# Fitting a minibinder to ribosomal protein S17

How can a small helical protein grip a surface where nonpolar side chains lie among lysines, arginines and glutamates? Covering nonpolar atoms is favorable, but taking water away from a charge is costly unless a partner replaces it. This is the problem posed by the strands and loops of 30S ribosomal protein S17 from a Candidatus Woesearchaeota archaeon.

Target sequence: MAKRVGRIYEVKHTKGSQKVTGILRQRTGGGKGWTGTKVMYEAPVKLGLKIDDIVEFVPGRVVRKESNRRIMKVTKIIERK

Starting binder, 76 residues: QAARKLSKATKERYLDQIDYMLDLLVNDDSPAMQSPAVRSAVKASIRTMARDLKANGVKDDLDFILEFAADDDEQQ

Here is the predicted structure of the unmutated complex.
Amino acid sequence: MAKRVGRIYEVKHTKGSQKVTGILRQRTGGGKGWTGTKVMYEAPVKLGLKIDDIVEFVPGRVVRKESNRRIMKVTKIIERK
Amino acid sequence: QAARKLSKATKERYLDQIDYMLDLLVNDDSPAMQSPAVRSAVKASIRTMARDLKANGVKDDLDFILEFAADDDEQQ
Repeated sequence: MAKRVGRIYEVKHTKGSQKVTGILRQRTGGGKGWTGTKVMYEAPVKLGLKIDDIVEFVPGRVVRKESNRRIMKVTKIIERK
Repeated sequence: QAARKLSKATKERYLDQIDYMLDLLVNDDSPAMQSPAVRSAVKASIRTMARDLKANGVKDDLDFILEFAADDDEQQ
């Protein structure tokens, strides 16, 4: 799977869940611009994600088979500001 | 706790509405959609439809949708 870079915009943790969910914005191009689309993601709670973390992620499952809405899987934090 | 029984047409409509509402939450940057009250209402609508869909046997990814639309403190 192709790895991609994004910035965390929202982190939500439901009590009892081993995963967090939220919104990240993808980076397009090789620069510092955050002009890509925003997408939903999930990630392990243990990563300790915070808003504005720069993360590496891969595409995950579609939410619905007749939809292009994909849940991204955050794999690691690249940079924290 | 009693779920509403759904026709096939209503199941499809709910799934389309949830998909549209998720897009609003994720991608709509308008000031109206950034309002906490509006976002909370959209999430509540998603949760209501998703619970009904789940009770009517619709696929497991509804658990992710319910977690995404959850508000740990729904008391505002």

All structures and shifts in binding here come from computation, with nothing measured at the bench. Each trial alters the running best, and its changes are dropped unless it ranks higher.

## Trial 1: L22Y/V26Q

What happens when two nonpolar residues in helix 1 become larger and more polar?

Result: The design ranks far lower. Binder Leu22 had rested on target Met40 and Arg69, and binder Val26 on target Ile23, Lys38, Val39 and Met40. The variant cannot be placed reliably, so disrupted packing is only an inference.

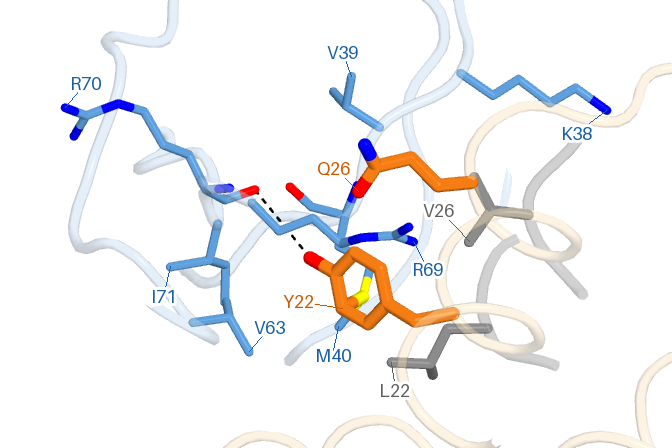
L22Y/V26Q, with old side chains gray, new ones orange and target residues, including Lys38, Met40 and Arg69, blue. Throughout, dashed lines are the polar contacts of just the one model drawn; the text counts only contacts that most of the models share.

## Trial 2: D23L/A70Y

How about leucine in helix 1 and tyrosine in the tail?

Result: The ranking hardly moves. Binder Leu23 still lies against target Arg69 without the aspartate's salt bridge, while Tyr70 loses a backbone hydrogen bond to target Lys12. Neither bond appears essential.

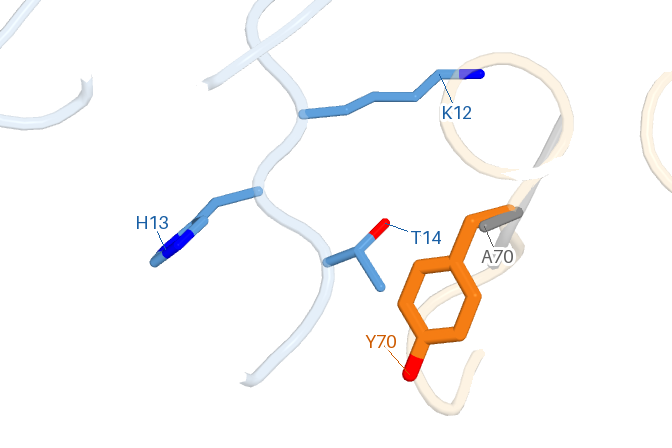
A70Y beside target Lys12, His13 and Thr14.

## Trial 3: L15H/D29Y

What do rings in helix 1 and the following loop do?

Result: Predicted binding is about the same. Binder His15 packs against target Arg64 as leucine did. Tyr29 gives up salt bridges to target Arg25 and Lys38, suggesting that these are dispensable.

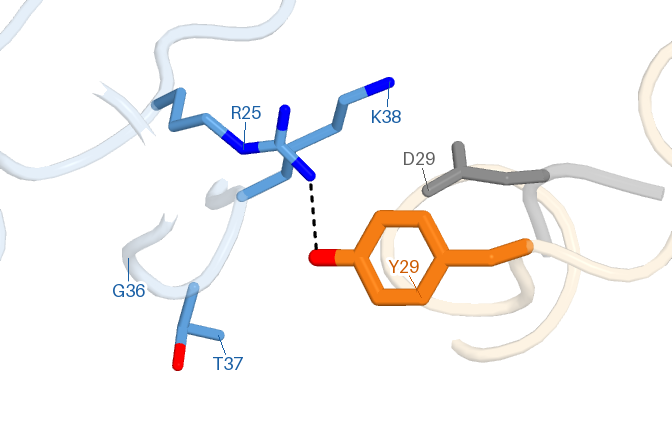
D29Y with target Arg25 and Lys38.

## Trial 4: L22W/F68T

Suppose helix 1 gains a ring while helix 3 loses one?

Result: This variant is predicted to bind far more weakly, and its placement is uncertain. Binder Phe68 had covered target Gly22, Ile23 and Met40, sharing the methionine with binder Leu22. Threonine may be too small, tryptophan too large, or both.

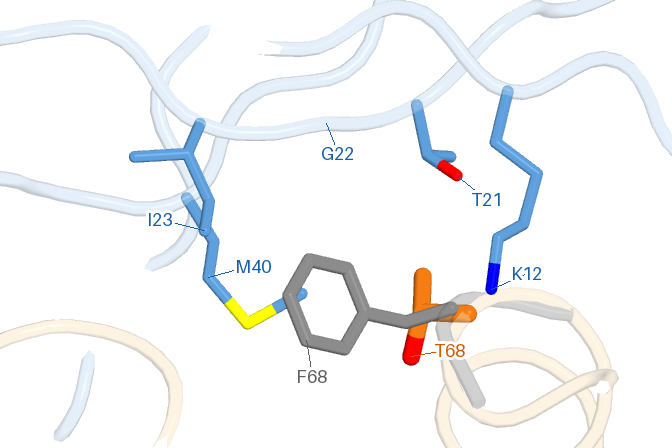
F68T near target Gly22, Ile23 and Met40.

## Trial 5: K43R/D52E

Do two charge-preserving changes in helix 2 matter?

Result: The pair ranks higher and becomes the running best. Binder Arg43 remains near the like charge of target Lys12, but now packs against it and forms a salt bridge with target Glu10. Binder position 52 makes no lasting contact either way, so arginine is the likelier contributor, though it is not tested alone.

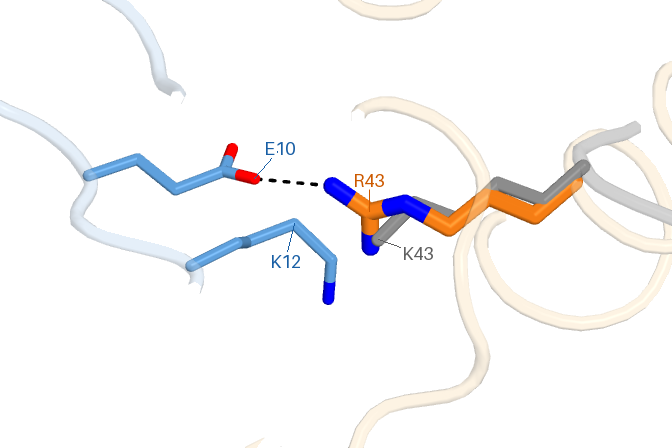
K43R with target Glu10 and Lys12.

## Trial 6: V26Y/D29Y

What follows from two tyrosines around the end of helix 1?

Result: The design ranks far lower, with no dependable model of the complex. Binder Val26 had packed against target Ile23 and Lys38 through Met40, and Asp29 had paired with target Lys38. Since D29Y was tolerated earlier, crowding at position 26 is the stronger suspect.

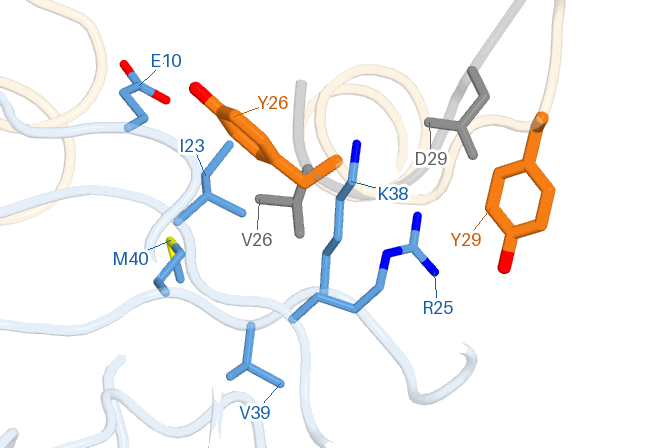
V26Y/D29Y near target Ile23, Arg25, Lys38 and Met40.

## Trial 7: D19M/F64H

What if helix 1 loses an acid and helix 3 takes a more polar ring?

Result: Much weaker binding is predicted, and no clear binding arrangement emerges. Binder Asp19 had formed a salt bridge with target Arg69, while Phe64 lay across target Thr21, Met40, Val63 and Ile71. Either loss could be responsible.

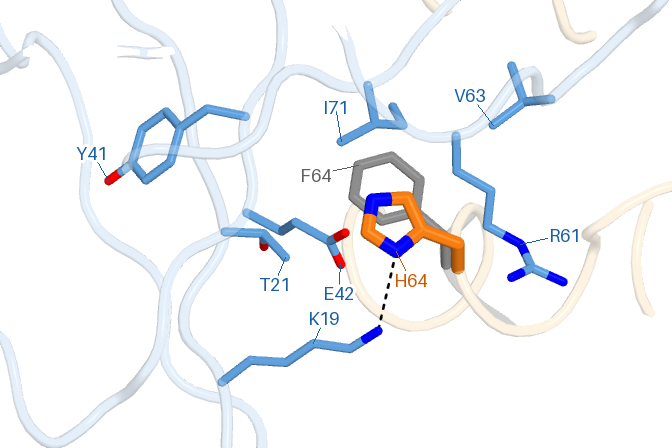
F64H among target Thr21, Val63 and Ile71.

## Trial 8: D23N/E74D

How does the binder respond to neutralizing a helix 1 acid and shortening one in the tail?

Result: It ranks about level. Binder Asn23 loses the salt bridge to target Arg69, again suggesting that this charge is optional. Asp74 gains a hydrogen bond to target His13, with no net benefit for the pair.

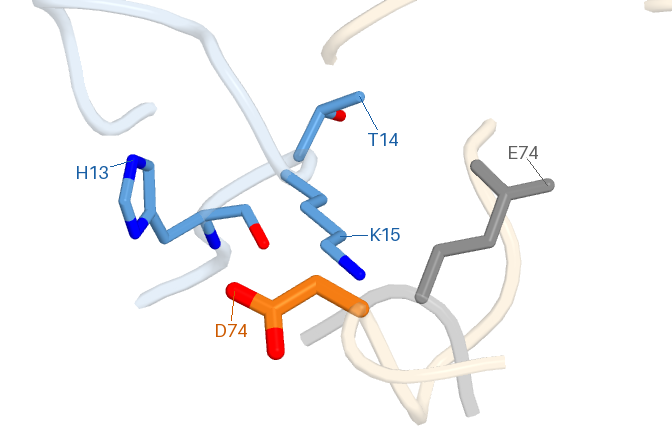
E74D beside target His13, Thr14 and Lys15.

## Trial 9: D61S/F64M

What about serine just before helix 3 and methionine within it?

Result: The variant ranks lower. Binder Ser61 keeps contact with target Val63 but loses the salt bridge to target Arg61. Met64 touches target Arg61 and Ile71, leaving Thr21, Met40 and Val63. A flexible chain may cover this patch less well than a flat ring, though the lost charge could also matter.

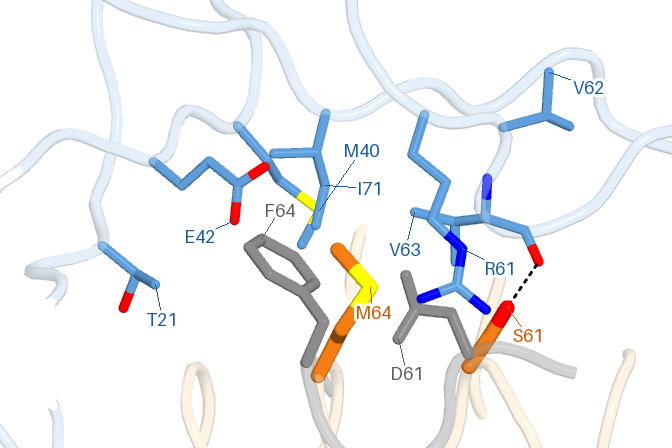
D61S/F64M with target Met40, Arg61, Val63 and Ile71.

## Trial 10: D71N/Q75P

Does an asparagine and proline pair in the tail make a difference?

Result: Predicted binding is essentially unchanged. Binder position 71 only grazes target Lys12 in either form, and Pro75 loses glutamine's packing against that lysine at little apparent cost.

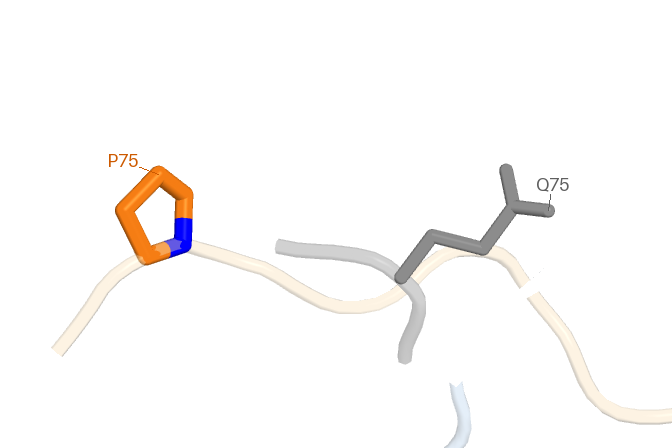
Q75P, with the old binder overlaid on the new pose and no target residue near enough to draw.

## Trial 11: L15Y/F68M

Suppose helix 1 takes a tyrosine and helix 3 a methionine?

Result: The design ranks far lower and has no trustworthy placement. Binder Leu15 had leaned on target Arg64, and Phe68 on target Gly22, Ile23 and Met40. Glycine leaves backbone exposed, which may suit a ring, but Tyr15 could share the blame.

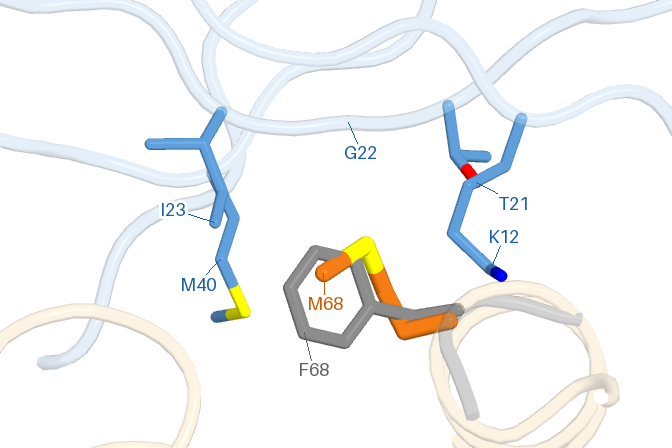
F68M near target Gly22, Ile23 and Met40.

## Trial 12: D16P/E67R

What happens when acids give way to proline in helix 1 and arginine in helix 3?

Result: The design is predicted to bind far more tightly and becomes the running best. Binder position 67 trades a hydrogen bond to target Ser17 for a salt bridge to target Glu42, despite the nearby target Arg61. Pro16 loses the salt bridge to target Arg64, but binder Asp19 forms one instead, and binder Asp60 packs there too. Proline usually strains a helix, yet here it may favor this rearrangement. Neither change can be credited alone.

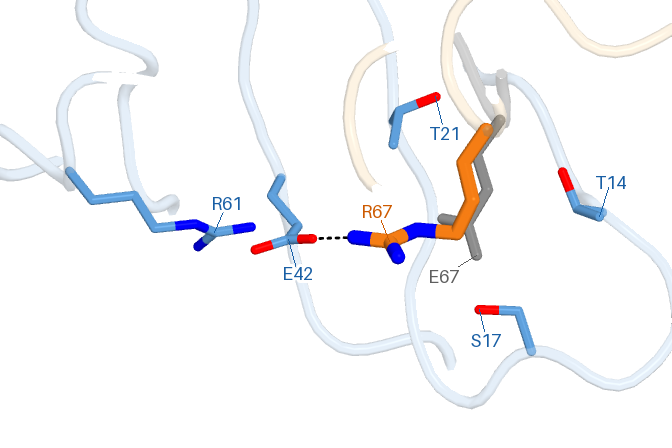
E67R with target Ser17, Glu42 and Arg61.

## Trial 13: D61Y/F64Y

How do two tyrosines fare around the start of helix 3?

Result: They rank far lower. Binder Tyr61 loses the salt bridge to target Arg61 and the backbone hydrogen bond to target Val63, while binder Asp60 releases target Arg64 and Lys65. New hydrogen bonds, from Tyr61 to target Arg69 and Tyr64 to the backbone of target Tyr41, apparently cannot compensate.

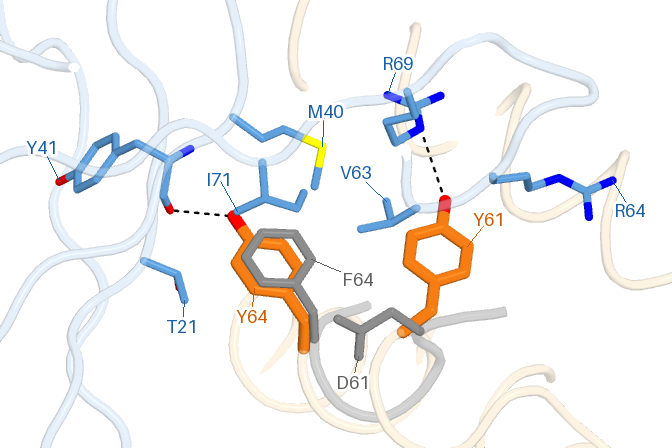
D61Y/F64Y among target Tyr41, Val63, Arg64 and Arg69.

## Trial 14: L15T/R67E

What if glutamate returns to helix 3, alongside threonine in helix 1?

Result: The variant is expected to bind much more weakly. Binder Glu67 turns from target Glu42 to Ser17 and Lys19, and binder Phe64 also loses touch with that glutamate. Thr15 swaps packing against target Arg64 for a backbone hydrogen bond. Repulsion between the glutamates is plausible, as is a cost from losing leucine.

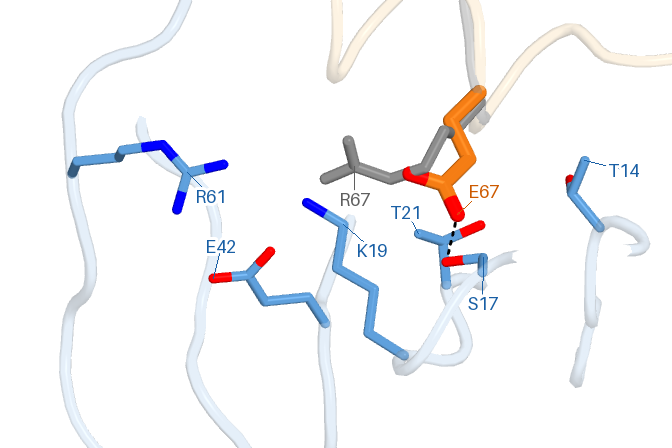
R67E with target Ser17, Lys19 and Glu42.

## Trial 15: R67M/E74N

And if position 67 and a tail residue both become neutral?

Result: The ranking holds steady. Binder Met67 rests on target Thr21, with no bridge to target Glu42, and Asn74 loses a glancing contact with target His13. Avoiding a negative charge at 67 may therefore matter more than supplying a positive one.

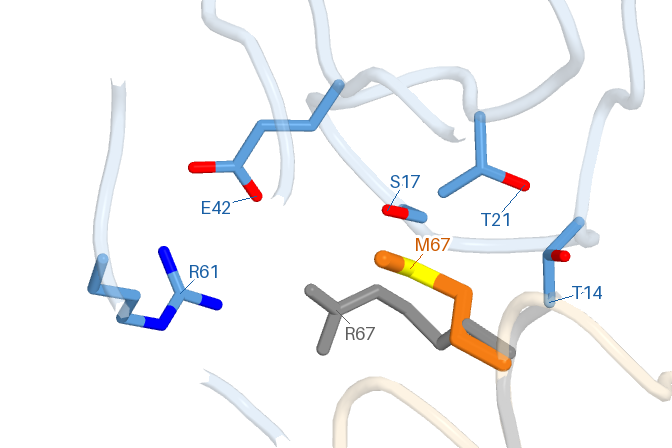
R67M near target Thr21 and Glu42.

## Trial 16: P16D/F64W

What comes of restoring aspartate in helix 1 while enlarging a helix 3 ring?

Result: This pair ranks far lower. Binder Trp64 keeps phenylalanine's partners and adds a hydrogen bond to target Glu42. Asp16 reclaims target Arg64 from binder Asp19, and binder Leu22 leaves target Met40. The larger ring, the loss of proline, or both may disturb the fit.

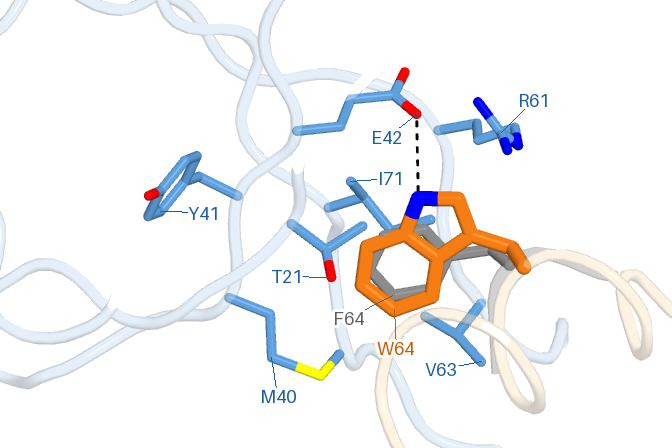
F64W among target Met40, Glu42, Val63 and Ile71.

## Trial 17: A3S/L62F

What do serine near the N-terminus and phenylalanine in helix 3 bring?

Result: Tighter binding is predicted, making this the running best. Neither position touches the target consistently before or after, so the contacts do not explain the gain.

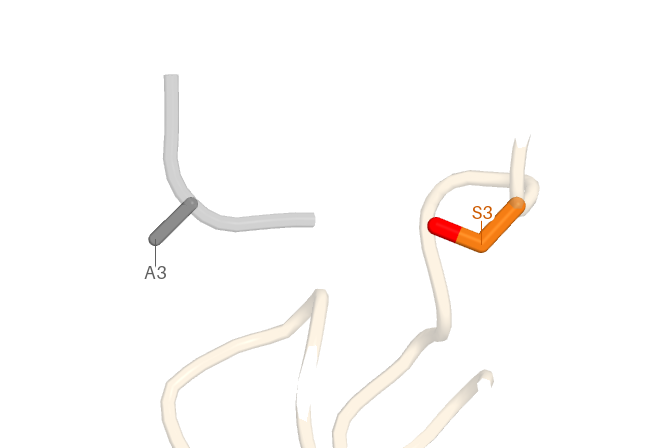
A3S, with the old binder superimposed on the new pose and no target residue within drawing range.

## Trial 18: K59R/F68Y

How about arginine in the loop before helix 3 and a hydroxyl on ring 68?

Result: The design ranks about the same and is not kept. Binder Tyr68 still covers target Gly22 and Met40, exchanging contact with target Ile23 for packing and a hydrogen bond with target Glu10. This fits a preference for a ring here. Arg59, like lysine, only brushes target Lys65.

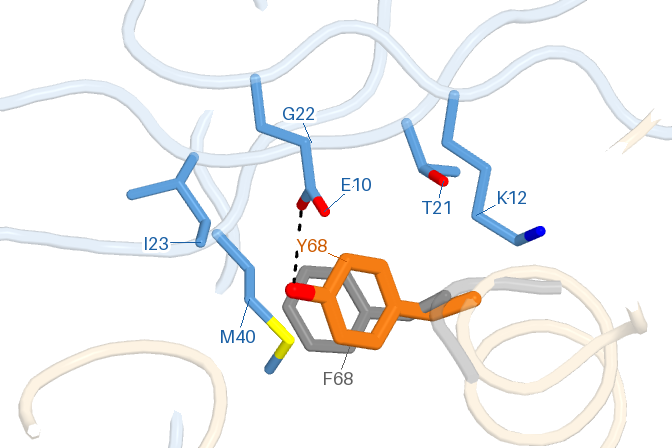
F68Y with target Glu10, Gly22, Ile23 and Met40.

## What this target wants

The overall best comes from trial 17, carries A3S/D16P/K43R/D52E/L62F/E67R and ranks far higher than the start.

Final sequence: QASRKLSKATKERYLPQIDYMLDLLVNDDSPAMQSPAVRSAVRASIRTMARELKANGVKDDFDFILRFAADDDEQQ

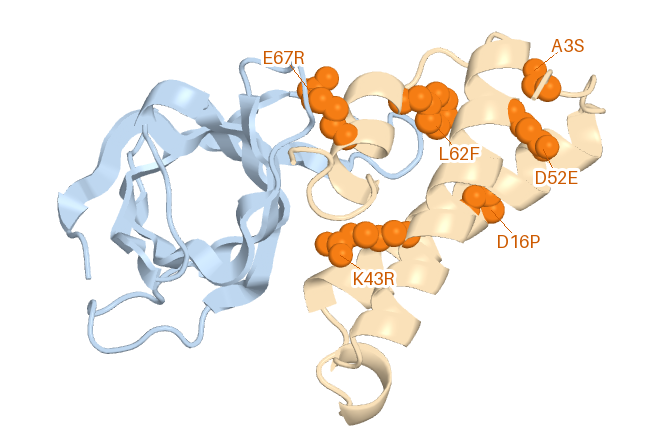
The final complex, with the target pale blue, the binder pale orange and side chains that differ from the start as orange spheres.

The predictions favor a nonpolar center around target Met40, built from binder Leu22, Val26, Phe64 and either phenylalanine or tyrosine at 68. Around it, they favor matching charges: binder Asp19 with target Arg64 and Arg69, Asp60 with target Arg64, Asp61 with target Arg61, and Arg43 with target Glu10. Binder position 67 accepts arginine or methionine in designs carrying Pro16, while the acids at 23 and 29 and the tested tail positions appear forgiving.

The predictions argue against larger residues at binder positions 22 and 26, replacing Asp61 or Phe64, removing the ring at 68, and glutamate at 67. Because every change comes paired with another, each of these preferences is an inference.